# Side-chain swaps in a minibinder against holo-[acyl-carrier-protein] synthase

The target is bacterial holo-[acyl-carrier-protein] synthase.

Target sequence: MIYGVGTDLIEIRRVERVLARYGERFARRILCEPELARFRRHRQPAAYLAKRFAAKEAFTKALGTGIHAPANWHGVWVHNLRSGKPVLDFSPALRELLEARGIGRSHLSLSDERELASATVVLEFDPGAAA

Starting binder sequence: GKLIVDLYQEDDRFYIFVFDENGKDVDLPPLQGVFRIDDEDGLENAKRDLEALEKRKDDEEIVFKIEIELLEELKKIVERLQ

A model of the two together, with the target as the first chain:
Amino acid sequence: MIYGVGTDLIEIRRVERVLARYGERFARRILCEPELARFRRHRQPAAYLAKRFAAKEAFTKALGTGIHAPANWHGVWVHNLRSGKPVLDFSPALRELLEARGIGRSHLSLSDERELASATVVLEFDPGAAA
Amino acid sequence: GKLIVDLYQEDDRFYIFVFDENGKDVDLPPLQGVFRIDDEDGLENAKRDLEALEKRKDDEEIVFKIEIELLEELKKIVERLQ
Repeated sequence: MIYGVGTDLIEIRRVERVLARYGERFARRILCEPELARFRRHRQPAAYLAKRFAAKEAFTKALGTGIHAPANWHGVWVHNLRSGKPVLDFSPALRELLEARGIGRSHLSLSDERELASATVVLEFDPGAAA
Repeated sequence: GKLIVDLYQEDDRFYIFVFDENGKDVDLPPLQGVFRIDDEDGLENAKRDLEALEKRKDDEEIVFKIEIELLEELKKIVERLQ
């Protein structure tokens, strides 16, 4: 059963402009350390950052809280499986919040096309919680 | 201590960065520093962030790196859309 759905779109060039002005300060505001390490090596850092920005916005929309601790920029991050599939990881505090709300699973889809980055997040109730 | 606050607007999004005299990033919970003014959740975040800055004015020397006019305009937007 679906707890919530969120989506977000952002223009990559808007991210480029902020990144040009603030450099890594902006990246650090949005990205957790594992993401930041990859950002630093990425051939298209603005597109990389834009997708994570959109993913975190989409997540907080699906949760229904907006950006609030523990569901803030560093409380959730994107991790890639060996297949390359992006998934969400959460801080211990955020995991506790999700469990308290009966949320058992999350799904993430990322895409970028030309000038846009997009993310969709689906949060599911834990099947056991509904019983 | 002395905090430097930089407020930047990119269309409907606002960014707040806080750093010390050495240029190192400074966290000011509960400030998140990124929000949209065309979004109800974004307006709530804007209000929270502005209040966090106002609270720190009493305890810290705060220097705005950018135009005070932009800060005042953001405050008007938040008040008008409530």

All structures and outcomes come from computationally predicting and scoring the interface, and none has been checked by experiment.

## Round 1: Asp11Gly

The swap removes a binder loop side chain that rests against target Arg14 and forms a salt bridge with it. The change is predicted to be advantageous, and the variant becomes the current lead. Gly11 only grazes Arg14, but binder Arg13 gains a salt bridge to target Asp8, while binder Glu10 and Phe17 reach target Val18 and Arg25, respectively. A more flexible loop may let the flanking strands settle.

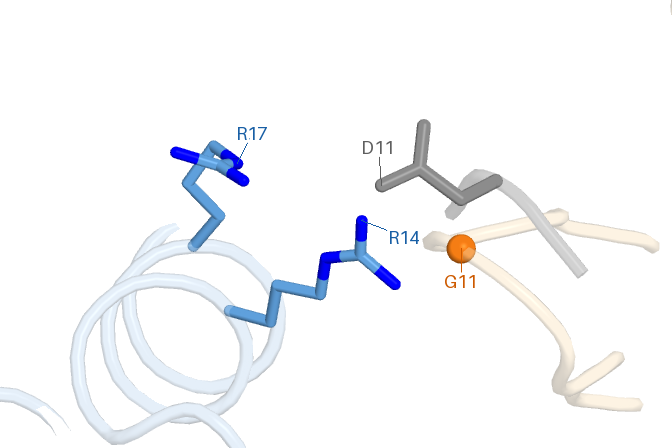
Asp11Gly near target Arg14 and Arg17, with the old side chain in gray, the new residue in orange and target residues in blue. In every panel, a dashed line is a polar contact in that particular model; the text follows the consensus of the predictions, so the two can differ.

## Round 2: Tyr15Trp

Tyr15, on the binder's second strand, lies against target Val18, Phe26 and Phe53. Tryptophan here is predicted to be severely damaging, so tyrosine stays. The binder can no longer be placed reliably; the larger indole ring may fit this hydrophobic patch poorly.

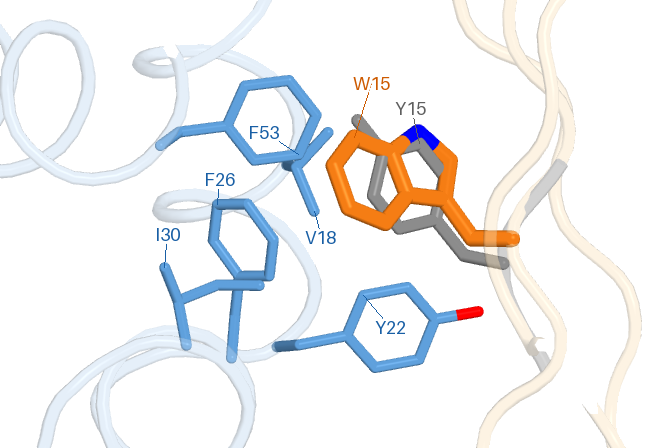
Tyr15Trp among target Val18, Tyr22, Phe26, Ile30 and Phe53.

## Round 3: Arg36Lys

On the binder's third strand, Arg36 pairs with target Asp8 and sits near the like charge of target Lys61. Lysine is predicted to be tolerated, with essentially no change, and the current lead stands. Lys36 loses the salt bridge and remains near Lys61, suggesting that the bridge contributes little in this design.

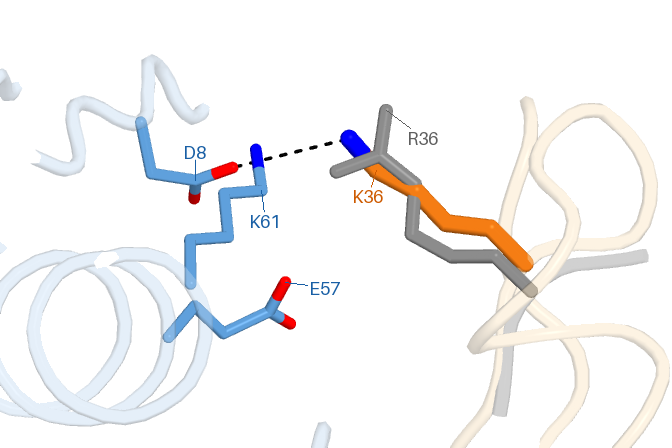
Arg36Lys with target Asp8, Glu57 and Lys61.

## Round 4: Glu10Tyr

Glu10, on the binder's first strand, touches target Arg14, Arg17 and Val18 and forms a salt bridge with Arg17. The variant is far inferior by the score and is dropped. No dependable bound structure emerges, but a bulky neutral ring is plausibly a poor substitute for a carboxylate beside these arginines.

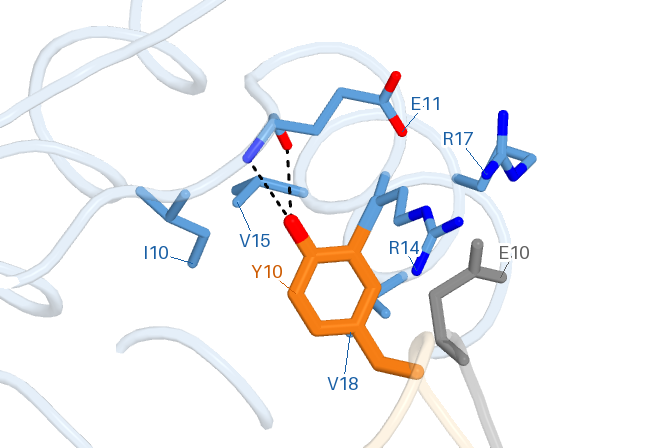
Glu10Tyr beside target Arg14, Arg17 and Val18.

## Round 5: Arg13Met, Phe17Met and Asp27Glu

On the binder's second strand, Arg13 pairs with target Asp8 and Glu57 and touches Ile10 and Phe53, while binder Phe17 meets target Tyr22, Arg25, Phe26 and Arg29. Binder loop residue Asp27 has no consistent contact. Together the swaps are predicted to boost binding, and all enter the current lead.

Met13 lies against target Arg14 and Phe53, Met17 keeps the old partners except Arg25, and Glu27 hydrogen-bonds to target His74. Binder Asp25 trades a salt bridge with target Arg25 for one with Arg29. Removing positive charge near Arg14 may help, although no swap can be credited alone.

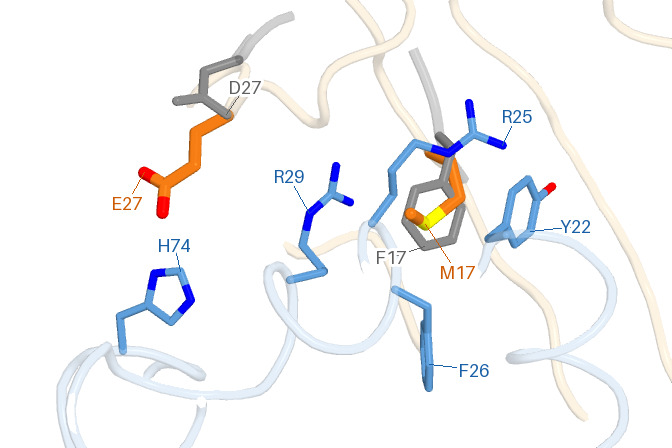
Phe17Met and Asp27Glu with target Tyr22, Arg25, Phe26, Arg29 and His74.

## Round 6: Arg36Leu and Arg48Ser

Binder Arg36 now hydrogen-bonds to the backbone of target Leu9 besides pairing with Asp8. Arg48, on the binder's first helix, leans on target His68. The pair of swaps is predicted to diminish binding sharply, and both arginines stay. The modelled placement is too uncertain to interpret. Losing these long polar side chains may remove useful anchors, but their effects cannot be separated.

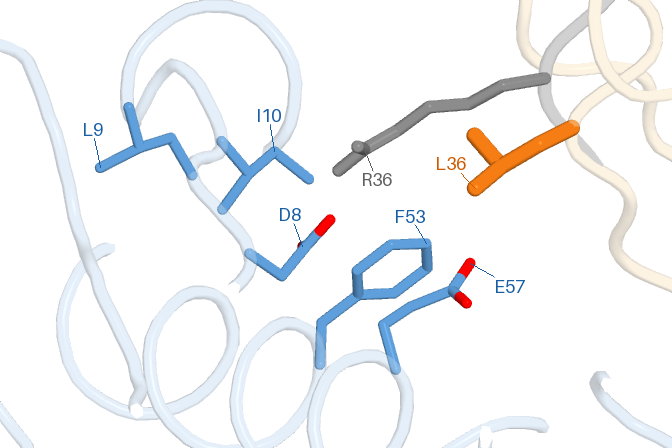
Arg36Leu near target Asp8, Leu9, Ile10, Phe53 and Glu57.

## Round 7: Asp6Ile

Asp6, on the binder's first strand, makes a salt bridge with target Arg21 and a hydrogen bond to Tyr22. Isoleucine is predicted to be highly damaging and is not kept. Ile6 finds no lasting partner, and binder Tyr8, Asp12 and Met17 lose contacts with target Arg21, Arg14 and Tyr22, respectively. The carboxylate probably helps align the sheet on the target.

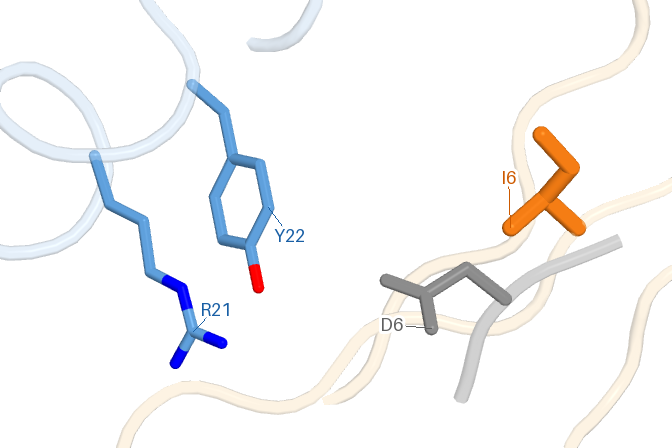
Asp6Ile beside target Arg21 and Tyr22.

## Round 8: Lys24Arg and Asp41Tyr

Binder loop residue Lys24 just brushes target Arg28, and Asp41, on the binder's first helix, touches target Gly66. The combination is superior by the score and becomes the current lead. Tyr41 spreads across target Lys61, Gly64, Thr65 and Gly66, and binder Asp39 gains a salt bridge to Lys61. Arg24 merely brings a like charge near Arg28. A flat ring covering the glycine-rich loop is the likelier cause, though it is not tested separately.

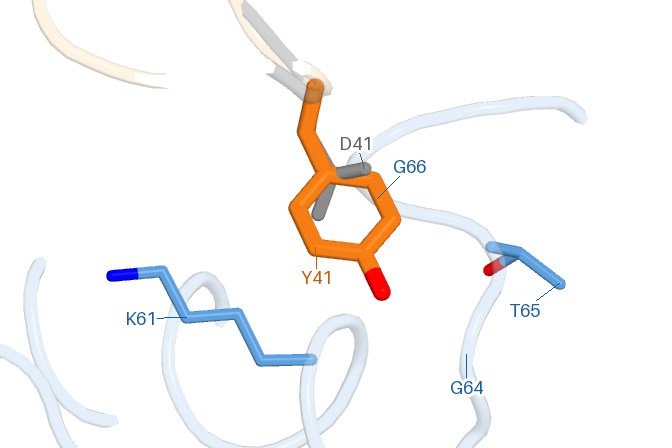
Asp41Tyr with target Lys61, Gly64, Thr65 and Gly66.

## Round 9: Gln32Val

Gln32, in a binder loop, contacts target Ile67 and makes a backbone hydrogen bond to Trp73. Valine is predicted to diminish binding, so glutamine remains. Val32 keeps those interactions and adds packing against Trp73, yet binder Met17, Asp25 and Val26 all lose interactions with target Arg29. That loss may outweigh the local gain.

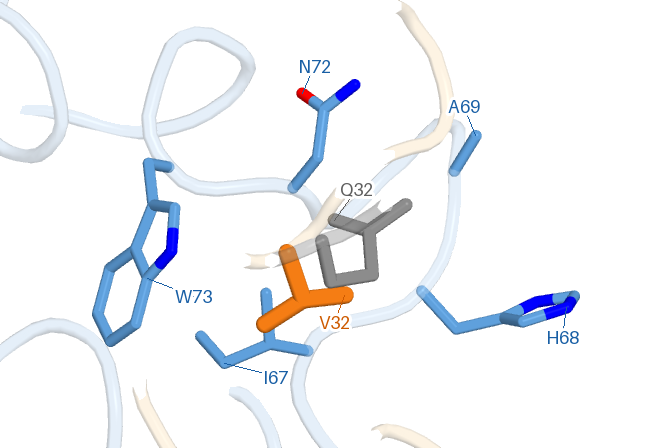
Gln32Val near target Ile67, His68, Ala69, Asn72 and Trp73.

## Round 10: Glu27Asp

This swap returns binder loop residue Glu27, which hydrogen-bonds to target His74, to the starting aspartate. It is predicted to be advantageous and joins the current lead. Asp27 forms a salt bridge with target Arg28, as does binder Asp25. The shorter acid seems better placed for charge pairing in this design, which also suggests that the gain in round 5 comes from one or both methionines.

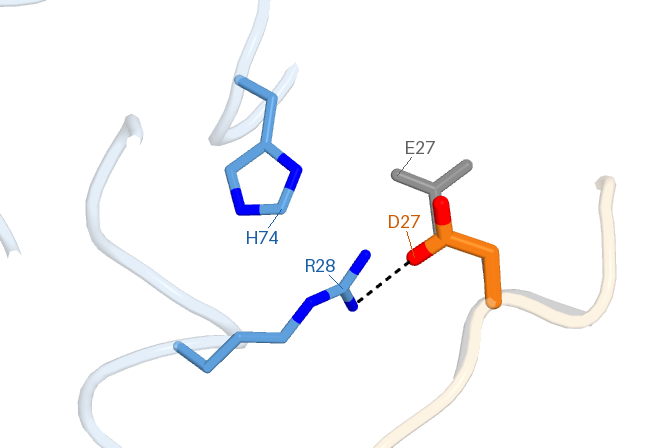
Glu27Asp with target Arg28 and His74.

## Round 11: Met17Leu

Met17, on the binder's second strand, nestles among target Tyr22, Phe26 and Arg29. The leucine variant is far inferior by the score and is set aside. Leu17 loses Phe26, and binder Asp25 and Asp27 lose their salt bridges to target Arg28. Both methionine and phenylalanine can touch Phe26, so the shorter, branched leucine may lack the necessary reach.

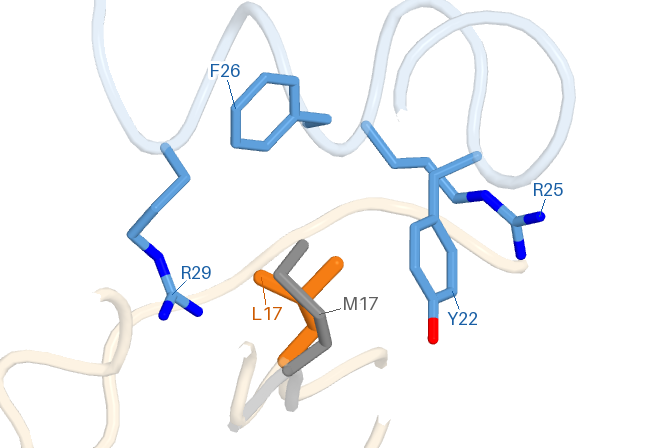
Met17Leu among target Tyr22, Arg25, Phe26 and Arg29.

## Round 12: Tyr15Phe and Arg48Glu

Binder strand residue Tyr15 now contacts target Val18 and Phe26, and binder helix residue Arg48 rests on target His68. The swaps are jointly predicted to be damaging, and neither is kept. Phe15 adds target Tyr22, and Glu48 adds a hydrogen bond to His68. However, binder Met17 leaves Phe26, and binder Glu10 and Asp27 lose salt bridges to target Arg14 and Arg28, respectively, which may cost more than the additions return.

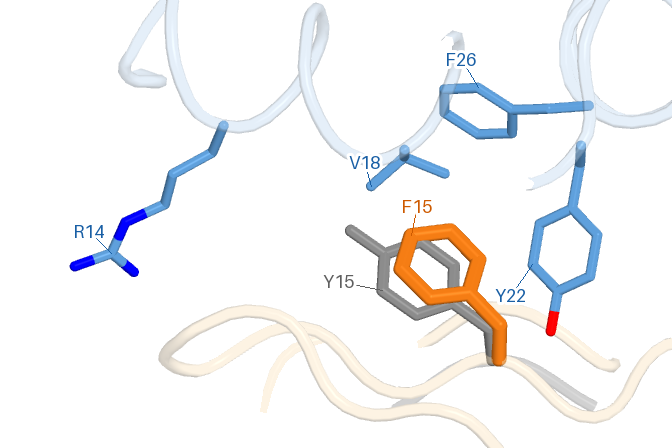
Tyr15Phe with target Arg14, Val18, Tyr22 and Phe26.

## Round 13: Tyr15Phe

Here the only change is removal of the hydroxyl from binder Tyr15, the ring against target Val18 and Phe26. The variant is inferior by the score, leaving the current lead in place. Phe15 again picks up target Tyr22, while binder Met17 loses Phe26 and binder Glu10 loses its bridge to target Arg14. The hydroxyl may help position the ring, although no hydrogen bond to the target is evident. This swap could by itself account for round 12.

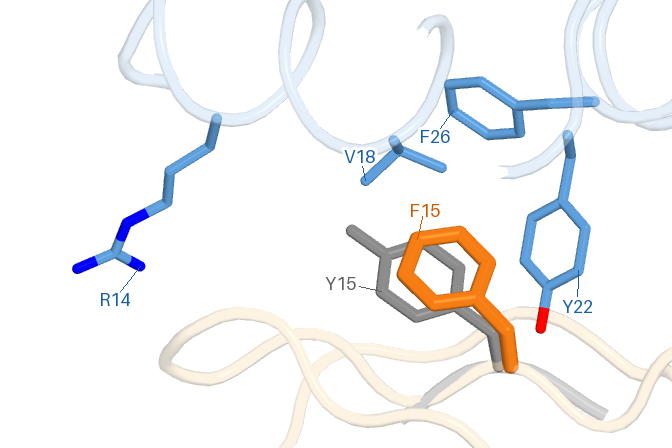
Tyr15Phe beside target Arg14, Val18, Tyr22 and Phe26.

## Round 14: Asp25Glu and Val34Trp

Binder loop residue Asp25 sits among target Arg25, Arg28 and Arg29, pairing with Arg28 and Arg29. Val34, on the binder's third strand, fits against target Phe26, Ile30, Phe53 and Trp73. Enlarging both is predicted to diminish binding greatly, and the variant is dropped. Glu25 only skims Arg25 and Arg29, while Trp34 loses Ile30 and Phe53. Either misplaced charge or excess bulk could be responsible.

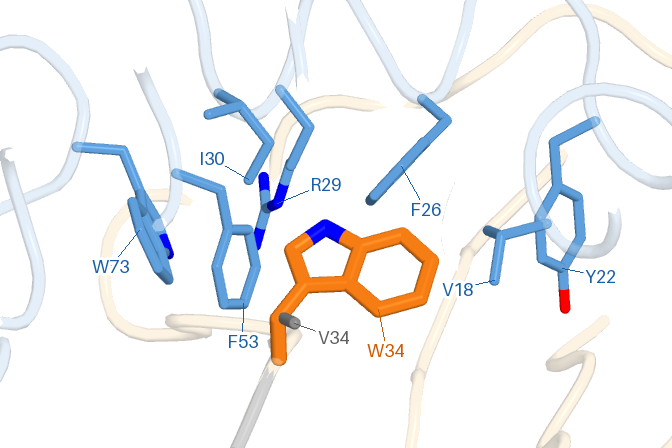
Val34Trp among target Phe26, Ile30, Phe53 and Trp73.

## Round 15: Met13Leu and Tyr15Phe

Both swaps lie on the binder's second strand, where Met13 touches target Arg14 and Phe53, and Tyr15 touches target Val18 and Phe26. The pair is predicted to be strongly damaging and is not adopted. Leu13 keeps only Phe53. Phe15 retains its partners, but binder Ile16 loses its backbone hydrogen bond to target Arg29. The drop exceeds that of Tyr15Phe alone, suggesting that leucine adds a penalty, perhaps through its shorter reach.

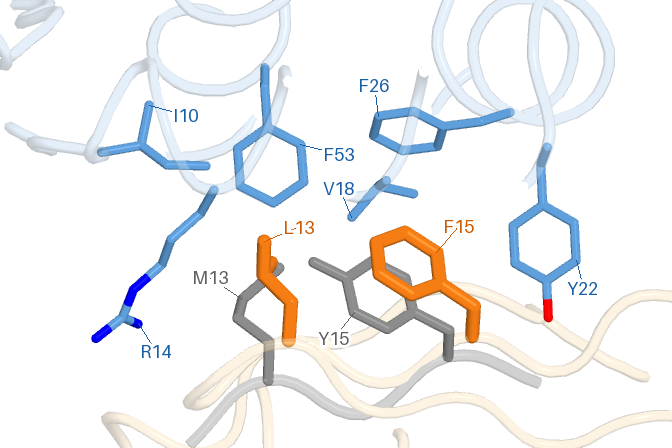
Met13Leu and Tyr15Phe with target Arg14, Val18, Phe26 and Phe53.

## Round 16: Tyr15Trp and Val34Trp

Binder strand residues Tyr15 and Val34 share target Phe26; the former also meets target Val18, and the latter Ile30, Phe53 and Trp73. The double tryptophan variant is far inferior by the score and is discarded. Trp15 adds Phe53, but Trp34 touches only Phe53 and target Glu57, and binder Met13 loses Phe53. The large rings probably crowd the patch, consistent with rounds 2 and 14.

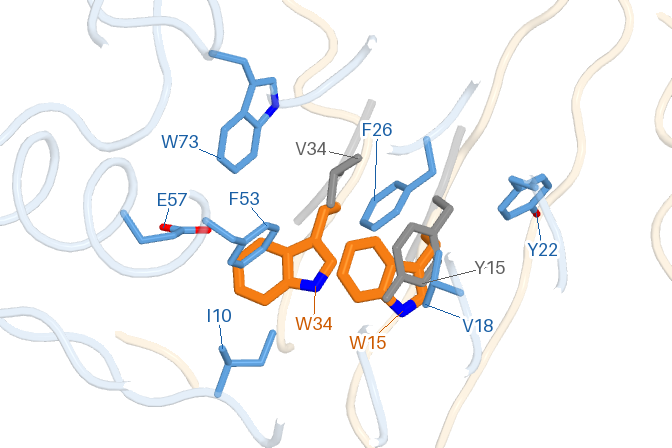
Tyr15Trp and Val34Trp with target Val18, Phe26, Phe53, Glu57 and Trp73.

## The final design and what the predictions favor

The best design overall is the lead from round 10, which is far superior to the start by the score and has a confidently predicted interface. It carries Asp11Gly, Arg13Met, Phe17Met, Lys24Arg and Asp41Tyr.

Final binder sequence: GKLIVDLYQEGDMFYIMVFDENGRDVDLPPLQGVFRIDDEYGLENAKRDLEALEKRKDDEEIVFKIEIELLEELKKIVERLQ

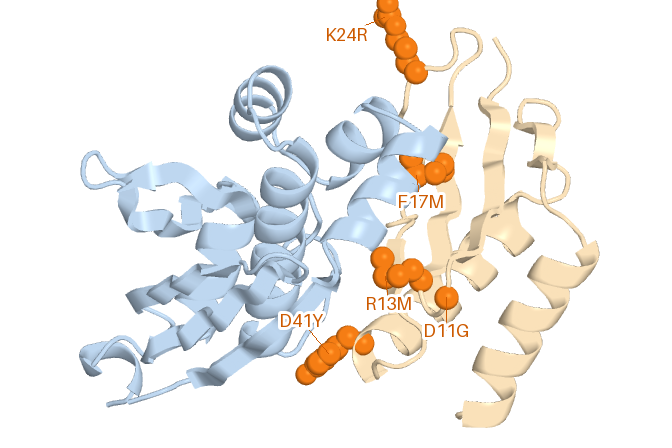
The whole final complex, with the target in pale blue, the binder in pale orange and side chains that differ from the start as orange spheres.

The predictions favor a closely fitted hydrophobic center around target Phe26 and Phe53. On the binder, this means flexible methionines at 13 and 17, tyrosine at 15 and a small valine at 34. Tyrosine at binder position 41 extends the packing over the target loop from Gly64 to Gly66. The evidence for positions 13, 34 and 41 comes only from combined swaps.

Around that center, the predictions favor acids facing the target's arginines: binder Asp6 at target Arg21, binder Glu10 and Asp12 around target Arg14, and binder Asp25 and Asp27 around target Arg28. Glycine suits binder position 11 and glutamine suits 32, while 36 accepts arginine or lysine. The changes to avoid are nonpolar or aromatic replacements for the acids at 6 and 10, tryptophan in the center, leucine in place of either methionine, loss of the Tyr15 hydroxyl, and joint removal of the arginines at 36 and 48.